User: The target is a selenoprotein W-related protein from Undibacterium, and the sequence shown may be only one domain of it.
Target sequence: MISNINIGGSAITAESVAHAHAVTITYCRPCGFAASAINTAAALRMQLGLDADLISSKSGKFEVSVNGRAVAKKSGYGFPEEWQIVDAVAAALEIA
Starting nanobody, numbered sequentially along the chain: EVQLVESGGGLVQAGGSLRLSCVASGIPLDTYGMAWYRQPPGNERDWVATIIRGRTRYADSVKGRFTVSRDNAKNTLYLQMNSLEPEDTATYYCWDFRRKIWGQGTLVTVSS

The two are predicted to dock like this:
Amino acid sequence: MISNINIGGSAITAESVAHAHAVTITYCRPCGFAASAINTAAALRMQLGLDADLISSKSGKFEVSVNGRAVAKKSGYGFPEEWQIVDAVAAALEIA
Amino acid sequence: EVQLVESGGGLVQAGGSLRLSCVASGIPLDTYGMAWYRQPPGNERDWVATIIRGRTRYADSVKGRFTVSRDNAKNTLYLQMNSLEPEDTATYYCWDFRRKIWGQGTLVTVSS
Repeated sequence: MISNINIGGSAITAESVAHAHAVTITYCRPCGFAASAINTAAALRMQLGLDADLISSKSGKFEVSVNGRAVAKKSGYGFPEEWQIVDAVAAALEIA
Repeated sequence: EVQLVESGGGLVQAGGSLRLSCVASGIPLDTYGMAWYRQPPGNERDWVATIIRGRTRYADSVKGRFTVSRDNAKNTLYLQMNSLEPEDTATYYCWDFRRKIWGQGTLVTVSS
């Protein structure tokens, strides 16, 4: 969960802010990608202060999305490096 | 032997400003990424700000008041803190992404 949200008395809630800046990690659990997903989530929390949602699927993918848009993913060349994932997420949030 | 050393903390009245420094000792400052965290008395460490190469990101509670910057020639990471509030009272730590090391912390106390 995002613990650093600072919301006044307006209509915006912690849940609304989390949806606006949601980071998700979609990974193939049957493929054995859970450890990669957990390690990626830990890196995003430590380096960017973000709590990513982990979403399992059967699709063979490993994909990090910011507000529903993929910013890093496993390719035919393998998993992206941790620094590449963090950099891509930071860049996407800077634009938003 | 290899350490990050924070300094610049102290007692300041609400509305005031402080600049914190984090100097890498025995190693070059990481050129990739670093962050500032803070630990309020009796609480967990909370993320404050990150700098990754030229990109910066801030916790919502400090946006517009705090600025992180890096001077590689001085081997120093900075946190400029303006418009300080009592809720900013904490021990402030720098964190090196690549080496996964913390500094020893510098205490900031903001009185009303």
Every binding effect discussed here, like every structure, is computed, not measured at the bench. The first mutation is I52K, in CDR2. What does I52 do before the change, and how does the design fare?

Expert: In the starting design, I52 makes only slight contact with the target's L48, V86, D87 and A90. I52K is predicted to impair binding, so the starting design remains the best design so far. The model finds no dependable placement for K52, so its new contacts can't be read. A likely reason is that a long, charged side chain fits poorly among target residues that are mostly nonpolar, even with the acidic D87 nearby.

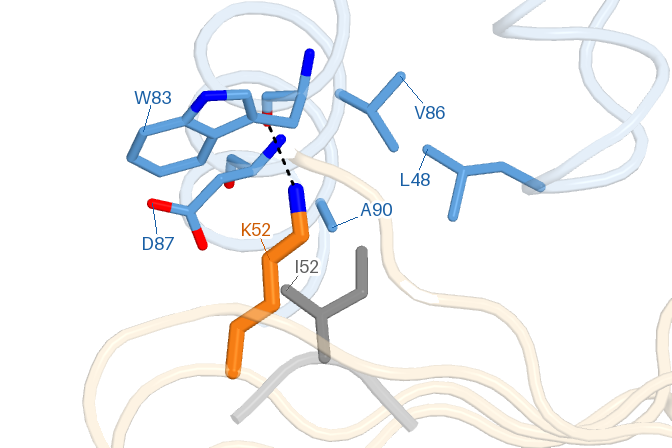
Close-up of I52K, with the old side chain in gray, the new one in orange and the target's L48, W83, V86, D87 and A90 in blue. The close-ups each come from a single predicted structure, whose polar contacts are dashed; the text counts only contacts that most of the models share.

User: Next is R55V, also in CDR2 and again made on the starting design. What is R55 holding?

Expert: The binder's R55 forms salt bridges with D87 and E94 on a target helix, and it lies against A90, A91 and E94. With valine there, the design is predicted to bind more weakly, and it is not carried forward. The position of V55 is too uncertain to describe. The loss fits the chemistry: valine has no charge with which to pair with the target's acidic residues.

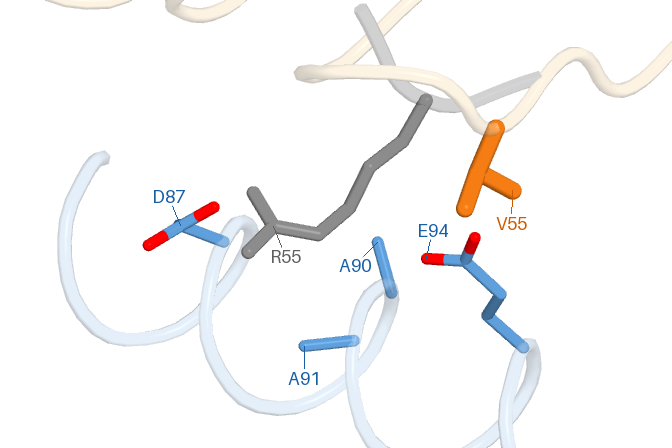
Close-up of R55V beside the target's D87, A90, A91 and E94.

User: Now three mutations together on the starting design: Y32H + R53S + F97W. Where do these residues sit?

Expert: They sit in CDR1, CDR2 and CDR3 in that order. The side chain of Y32 hydrogen-bonds to the backbone of the target's W83 and packs against that residue. R53 forms a salt bridge with D87, and F97 packs on Q47. Computed binding goes down, and the starting design stays in place. No trustworthy contacts emerge for the new residues. R53S removes a charge that pairs with D87, which may contribute, but the trial can't divide the blame among the three.

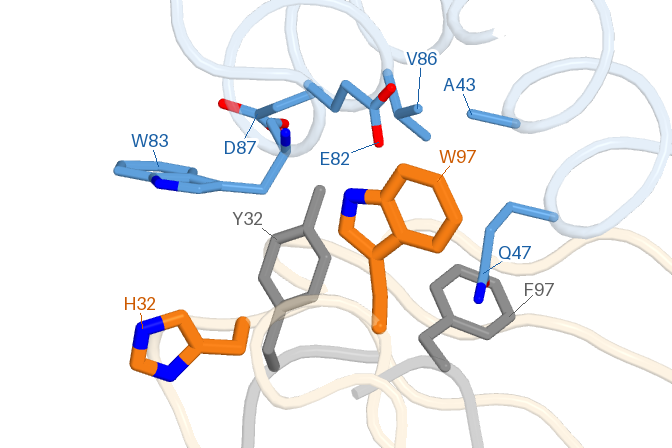
Close-up of Y32H and F97W with the target's A43, Q47, E82, W83, V86 and D87.

User: What about Y32F + T50M + F97T on the same starting design?

Expert: Y32 and F97 have the roles just described, against W83 and Q47. T50, in CDR2, uses its side chain to hydrogen-bond to the backbone of the target's Q47, and it also packs on L48. The combination is a predicted loss, so nothing is kept. Again the modelled placement is too unsure to give new contacts. Phenylalanine and methionine both lack the hydroxyl of the residues they replace, so lost hydrogen bonds are a plausible cause, though F97T changes at the same time.

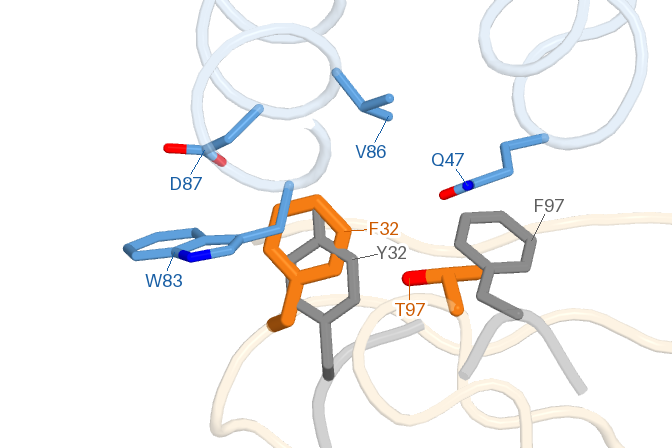
Close-up of Y32F and F97T with the target's Q47, W83, V86 and D87.

User: The next design, still built on the starting sequence, carries R55V + Y58H + K100D. What do the old residues touch?

Expert: R55 has its salt bridges to the target's D87 and E94 and its packing on A90, A91 and E94. Y58, in CDR2, has no lasting contact with the target. K100, in CDR3, forms a salt bridge with E82. This design is predicted to bind better, and it becomes the best design so far. V55 now packs on E94, while H58 and D100 make no steady contact. The binder's W95 adds packing on Q47, and its W102 gives up M46. These contacts don't explain the gain. Since R55V alone is predicted to do harm, the benefit probably depends on Y58H, K100D or the combination.

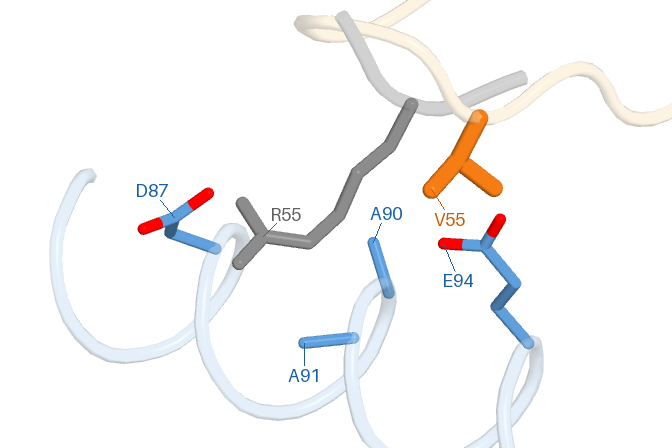
Close-up of R55V, from the design that also carries Y58H and K100D, beside the target's D87, A90, A91 and E94.

User: On that new best design, take F97Y by itself. It adds just one hydroxyl to the ring.

Expert: F97 is in CDR3, where its ring packs on the target's Q47. F97Y brings a large predicted loss, and F97 is retained. The model offers no reliable pose for Y97. The ring itself is preserved, so the likely trouble is the added hydroxyl, which makes the side chain both larger and more polar.

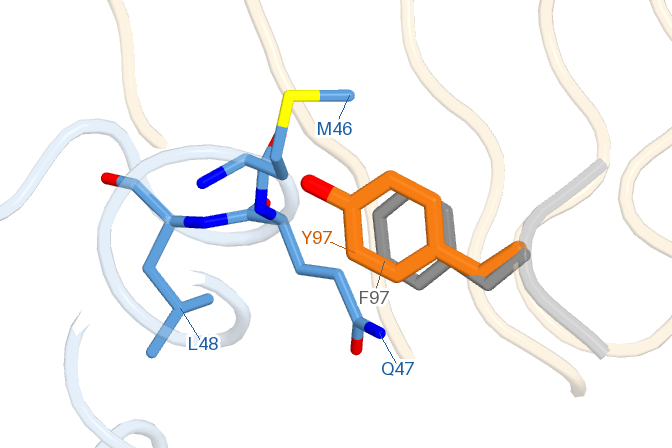
Close-up of F97Y, laid onto the earlier design's pose, with the target's M46, Q47 and L48.

User: Then Y32L + G54E + R99N, one mutation in each CDR. What is at stake?

Expert: Only Y32 has steady contacts: its side chain hydrogen-bonds to the backbone of the target's W83 and packs on the same residue. G54 in CDR2 and R99 in CDR3 have none. The design is predicted to bind more tightly, and all three mutations are carried forward. Yet L32, E54 and N99 all lack steady contact with the target, so the interface gives no reason for the improvement. Nor can it be assigned to any one of them. It does show that Y32's contacts with W83 are dispensable in this combination.

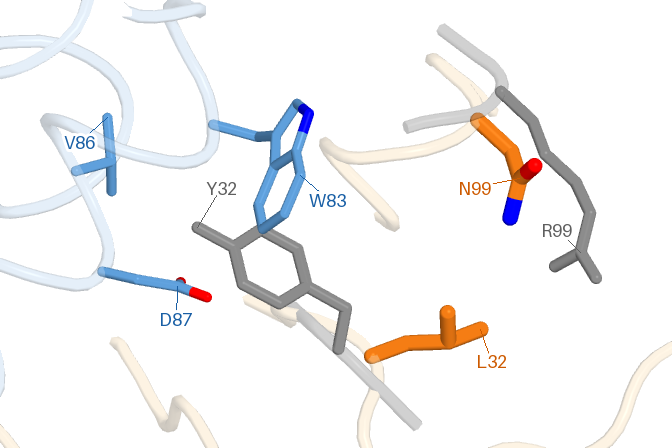
Close-up of Y32L and R99N near the target's W83, V86 and D87.

User: With those in place, the next set is D30S + E54D + F97I. Which of these residues meets the target?

Expert: Just F97, which packs on Q47. D30 in CDR1 and the recently introduced E54 in CDR2 have no steady contact. Computed binding goes down sharply, and the best design so far is unchanged. No new contacts can be stated with confidence. F97I is the natural suspect, because isoleucine is nonpolar but has no aromatic ring, although the other two mutations can't be cleared.

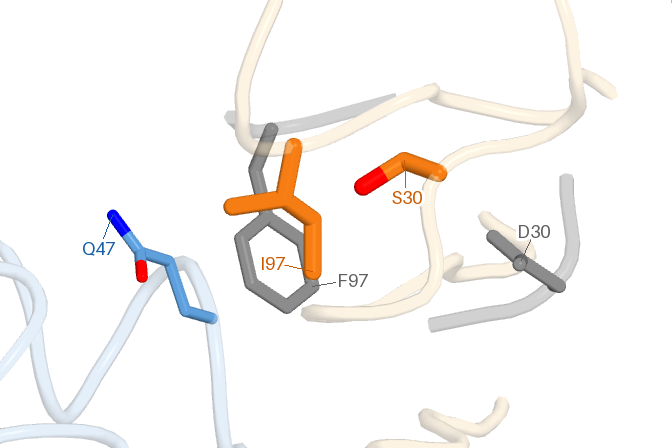
Close-up of D30S and F97I, laid onto the earlier design's pose, with the target's Q47.

User: V55R puts arginine back at position 55. What does V55 touch now, and what does the reversal do?

Expert: V55 packs on the target's A90 and E94. Restoring arginine leaves predicted binding about the same, so the valine version is kept. R55 packs on A90, A91 and I95, but its former salt bridges with D87 and E94 don't return. That may be why the charge brings no advantage here. In this background, position 55 tolerates either residue.

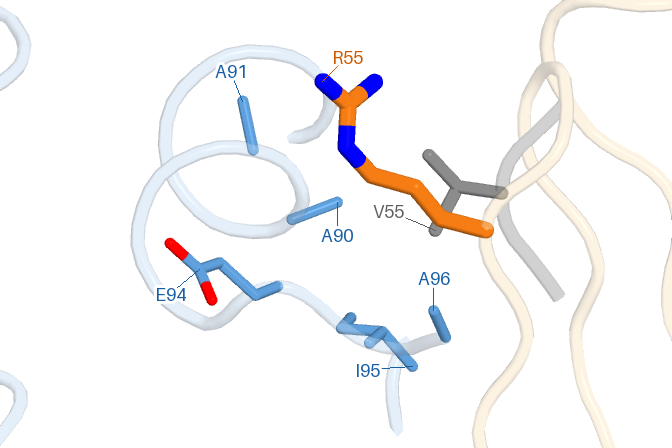
Close-up of V55R with the target's A90, A91, E94, I95 and A96.

User: And T50S + V55T + F97Y, on the same best design?

Expert: T50's side chain hydrogen-bonds to the backbone of the target's Q47 and packs on that residue. V55 rests on A90 and E94, and F97 on Q47. The triple mutant is predicted to bind much more weakly, and it is dropped. Its pose is too uncertain for contacts to be assigned. F97Y could account for much of this, having caused a large predicted loss alone in an earlier background. What T50S and V55T contribute stays unknown.

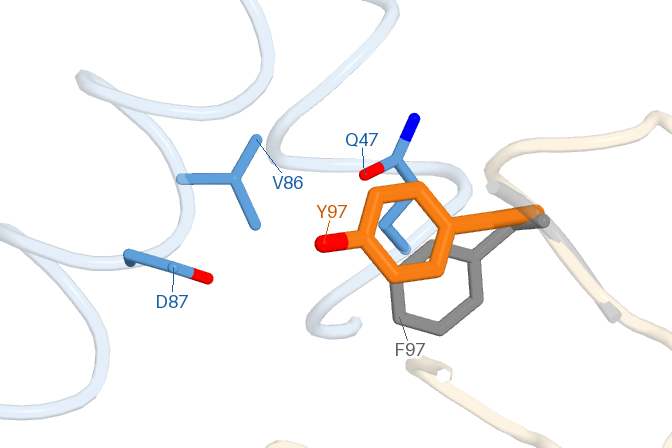
Close-up of F97Y, from the design that also carries T50S and V55T, laid onto the earlier pose with the target's Q47, V86 and D87.

User: What if F97 becomes an acid, as F97D?

Expert: The ring of F97 packs on the target's Q47, and aspartate would replace it with a short, charged group. The result is a large predicted loss, and phenylalanine stays. D97 has no placement that can be trusted. The probable reason is that aspartate offers neither the bulk nor the nonpolar surface of the ring.

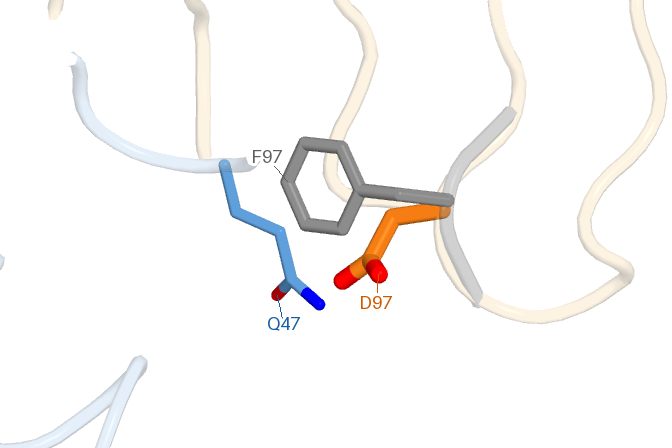
Close-up of F97D, laid onto the earlier design's pose, with the target's Q47.

User: Now T50L alone. Leucine is larger than threonine and has no hydroxyl.

Expert: T50 uses that hydroxyl to hydrogen-bond to the backbone of the target's Q47, and the side chain also packs on Q47. T50L is predicted to bind far worse, so T50 is retained. Where L50 would settle is unclear. Losing the hydrogen bond is the likeliest explanation, and the extra bulk may add to it.

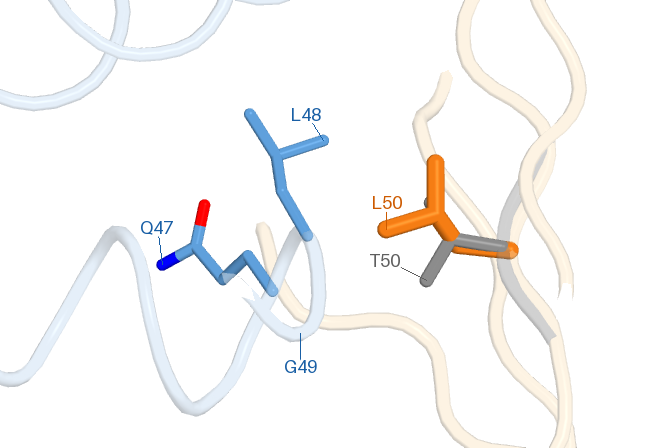
Close-up of T50L, laid onto the earlier design's pose, with the target's Q47, L48 and G49.

User: R57I swaps a charged CDR2 residue for a nonpolar one. What does R57 do?

Expert: Its side chain hydrogen-bonds to the backbone of the target's L48 and packs on L48 and L50. R57I is predicted to improve binding and becomes the new best design. I57 packs on L48 and L93, and the whole pose shifts. The binder's W47 now reaches V17 and A18 in a target loop, and D60 forms a backbone-to-backbone hydrogen bond with V17, while V55 loses its packing on A90. A compact, nonpolar side chain probably suits the leucines better than a long, charged one.

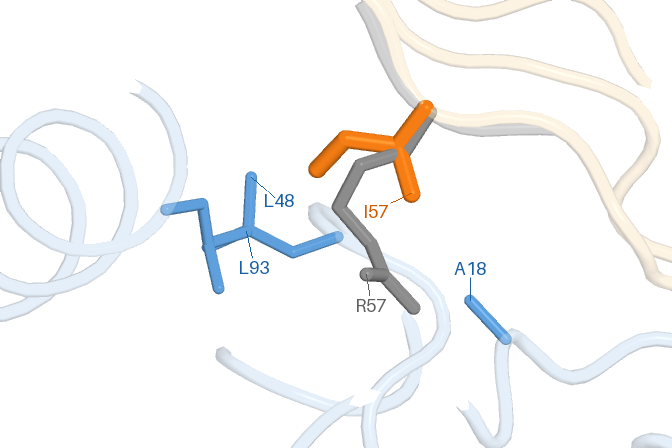
Close-up of R57I, with the old binder laid onto the new pose, beside the target's A18, L48 and L93.

User: The pose has moved, so how does F97D behave on this design?

Expert: F97 still packs on the target's Q47 before the change. F97D again gives a large predicted loss, and the best design so far keeps its phenylalanine. D97 can't be placed with confidence. The shifted pose evidently doesn't make room for an acid, and the missing nonpolar ring remains the simplest explanation.

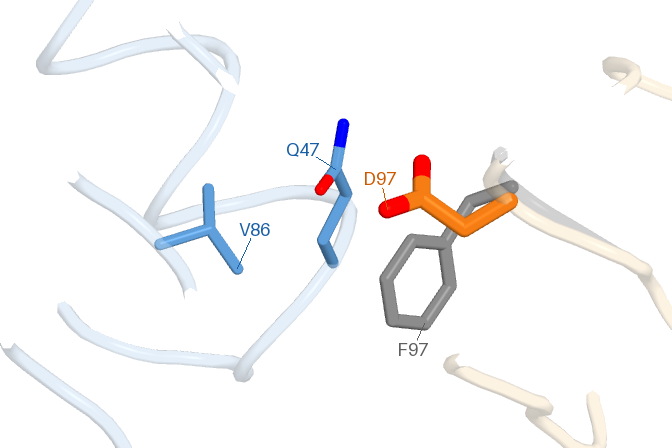
Close-up of F97D in the newer background, laid onto the earlier design's pose, with the target's Q47 and V86.

User: F97M keeps the side chain nonpolar. Does that suit the contact with Q47?

Expert: It doesn't appear to: computed binding falls steeply, and F97 stays. The contacts of M97 can't be resolved. Methionine is nonpolar but flexible and not aromatic, so the rigid ring itself seems to matter.

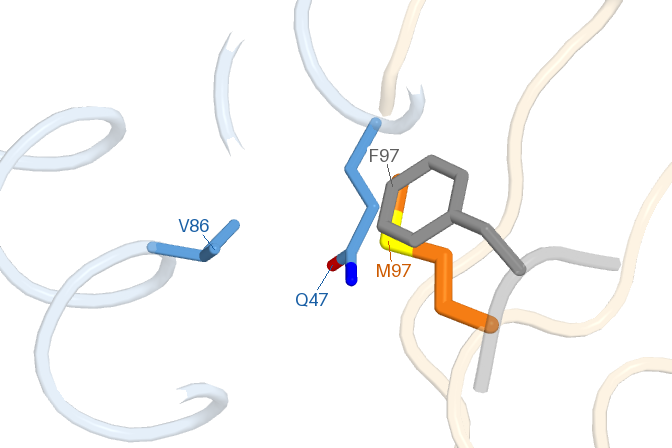
Close-up of F97M with the target's Q47 and V86.

User: R98K, also in CDR3, preserves the positive charge. What does R98 touch?

Expert: R98 packs on the target's W83 and forms a salt bridge with D87. Changing it to lysine is predicted to weaken binding greatly, so it is rejected. K98 has no steady contact with the target. The pose shifts too, costing W47 its packing on V17 and A18, and D60 its backbone hydrogen bond with V17. Positive charge alone seems insufficient; arginine's broad, flat end group may be better at serving W83 and D87 together.

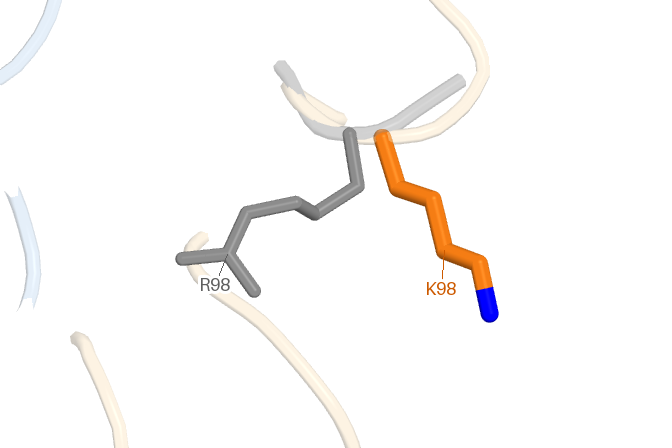
Close-up of R98K, with the old binder laid onto the new pose and no target residue near enough to be drawn.

User: Next, A59W + W95L + R98I. What do those three contribute beforehand?

Expert: A59, in CDR2, packs on the target's S16. W95, in CDR3, packs on M46 and Q47, and R98 has its contacts with W83 and D87. Together the mutations produce a large predicted loss, and none is carried forward. No dependable new contacts emerge. R98I removes the charge facing D87 and may be much of the problem, since even R98K fares badly, but A59W and W95L are not isolated.

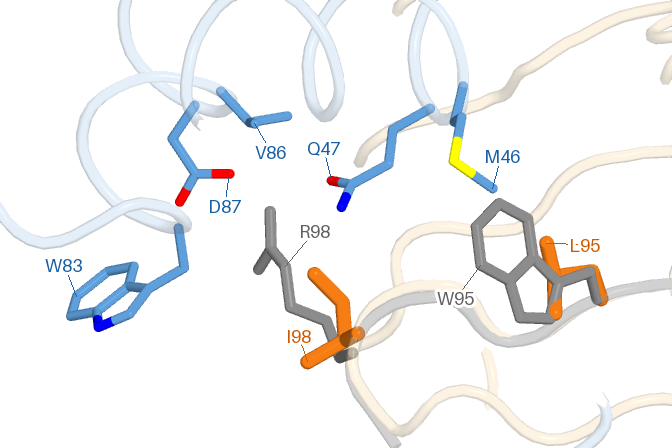
Close-up of W95L and R98I, laid onto the earlier design's pose, with the target's M46, Q47, W83, V86 and D87.

User: Finally, I57M trades one nonpolar side chain for another. How does it compare?

Expert: I57 packs on the target's L48 and L93. I57M is predicted to bind worse, though the drop is not among the largest. M57 packs on L48 and L50 instead, and the pose shifts. V55 regains A90, but W47 loses V17 and A18, and D60 loses its backbone hydrogen bond with V17. Methionine's longer, more flexible chain may not support the same arrangement as isoleucine.

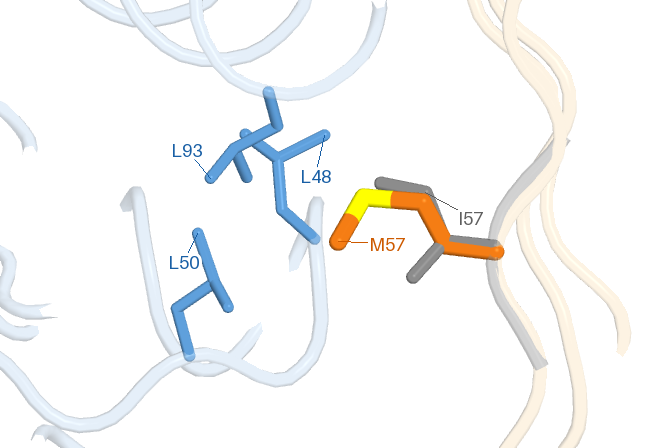
Close-up of I57M, with the old binder laid onto the new pose, beside the target's L48, L50 and L93.

User: So which design ends up best, and what does this target want from a binder?

Expert: The best is the design that gained R57I, on top of R55V + Y58H + K100D and Y32L + G54E + R99N. It is predicted to bind far better than the starting design, with moderate confidence in its modelled interface.
Final sequence: EVQLVESGGGLVQAGGSLRLSCVASGIPLDTLGMAWYRQPPGNERDWVATIIREVTIHADSVKGRFTVSRDNAKNTLYLQMNSLEPEDTATYYCWDFRNDIWGQGTLVTVSS

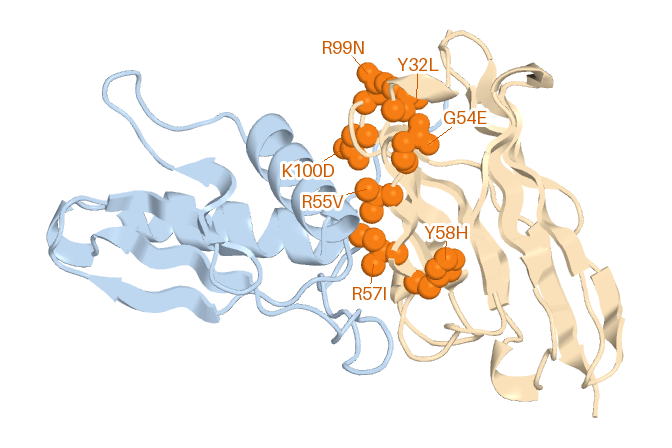
The whole final complex, with the target in pale blue, the binder in pale orange and the side chains that differ from the start as orange spheres.

The predictions favor keeping F97 against the target's Q47. Tyrosine, aspartate and methionine each bring a large predicted loss there on their own, and designs with tryptophan, threonine or isoleucine also lose, alongside other mutations. Position 98 favors arginine, which meets both W83 and D87; lysine's charge is not enough. Position 50 favors threonine, whose small side chain hydrogen-bonds to the backbone of Q47. Leucine is a poor substitute, while serine and methionine were never tested alone.

Near the target's L48 and L93, position 57 favors isoleucine over arginine or methionine. That choice accompanies a pose in which the binder's W47 and D60 reach the loop around V17. At position 52, the predictions favor isoleucine and advise against lysine.

Other positions call for more caution. Valine at 55 is harmful in the starting design, but equivalent to arginine later, so its value depends on the background. R53 pairs with D87 and W95 packs on M46 and Q47, which makes both sensible to keep, though each was changed only in company. The benefits of Y58H + K100D and of Y32L + G54E + R99N are likewise unassigned, and visible contacts don't explain them.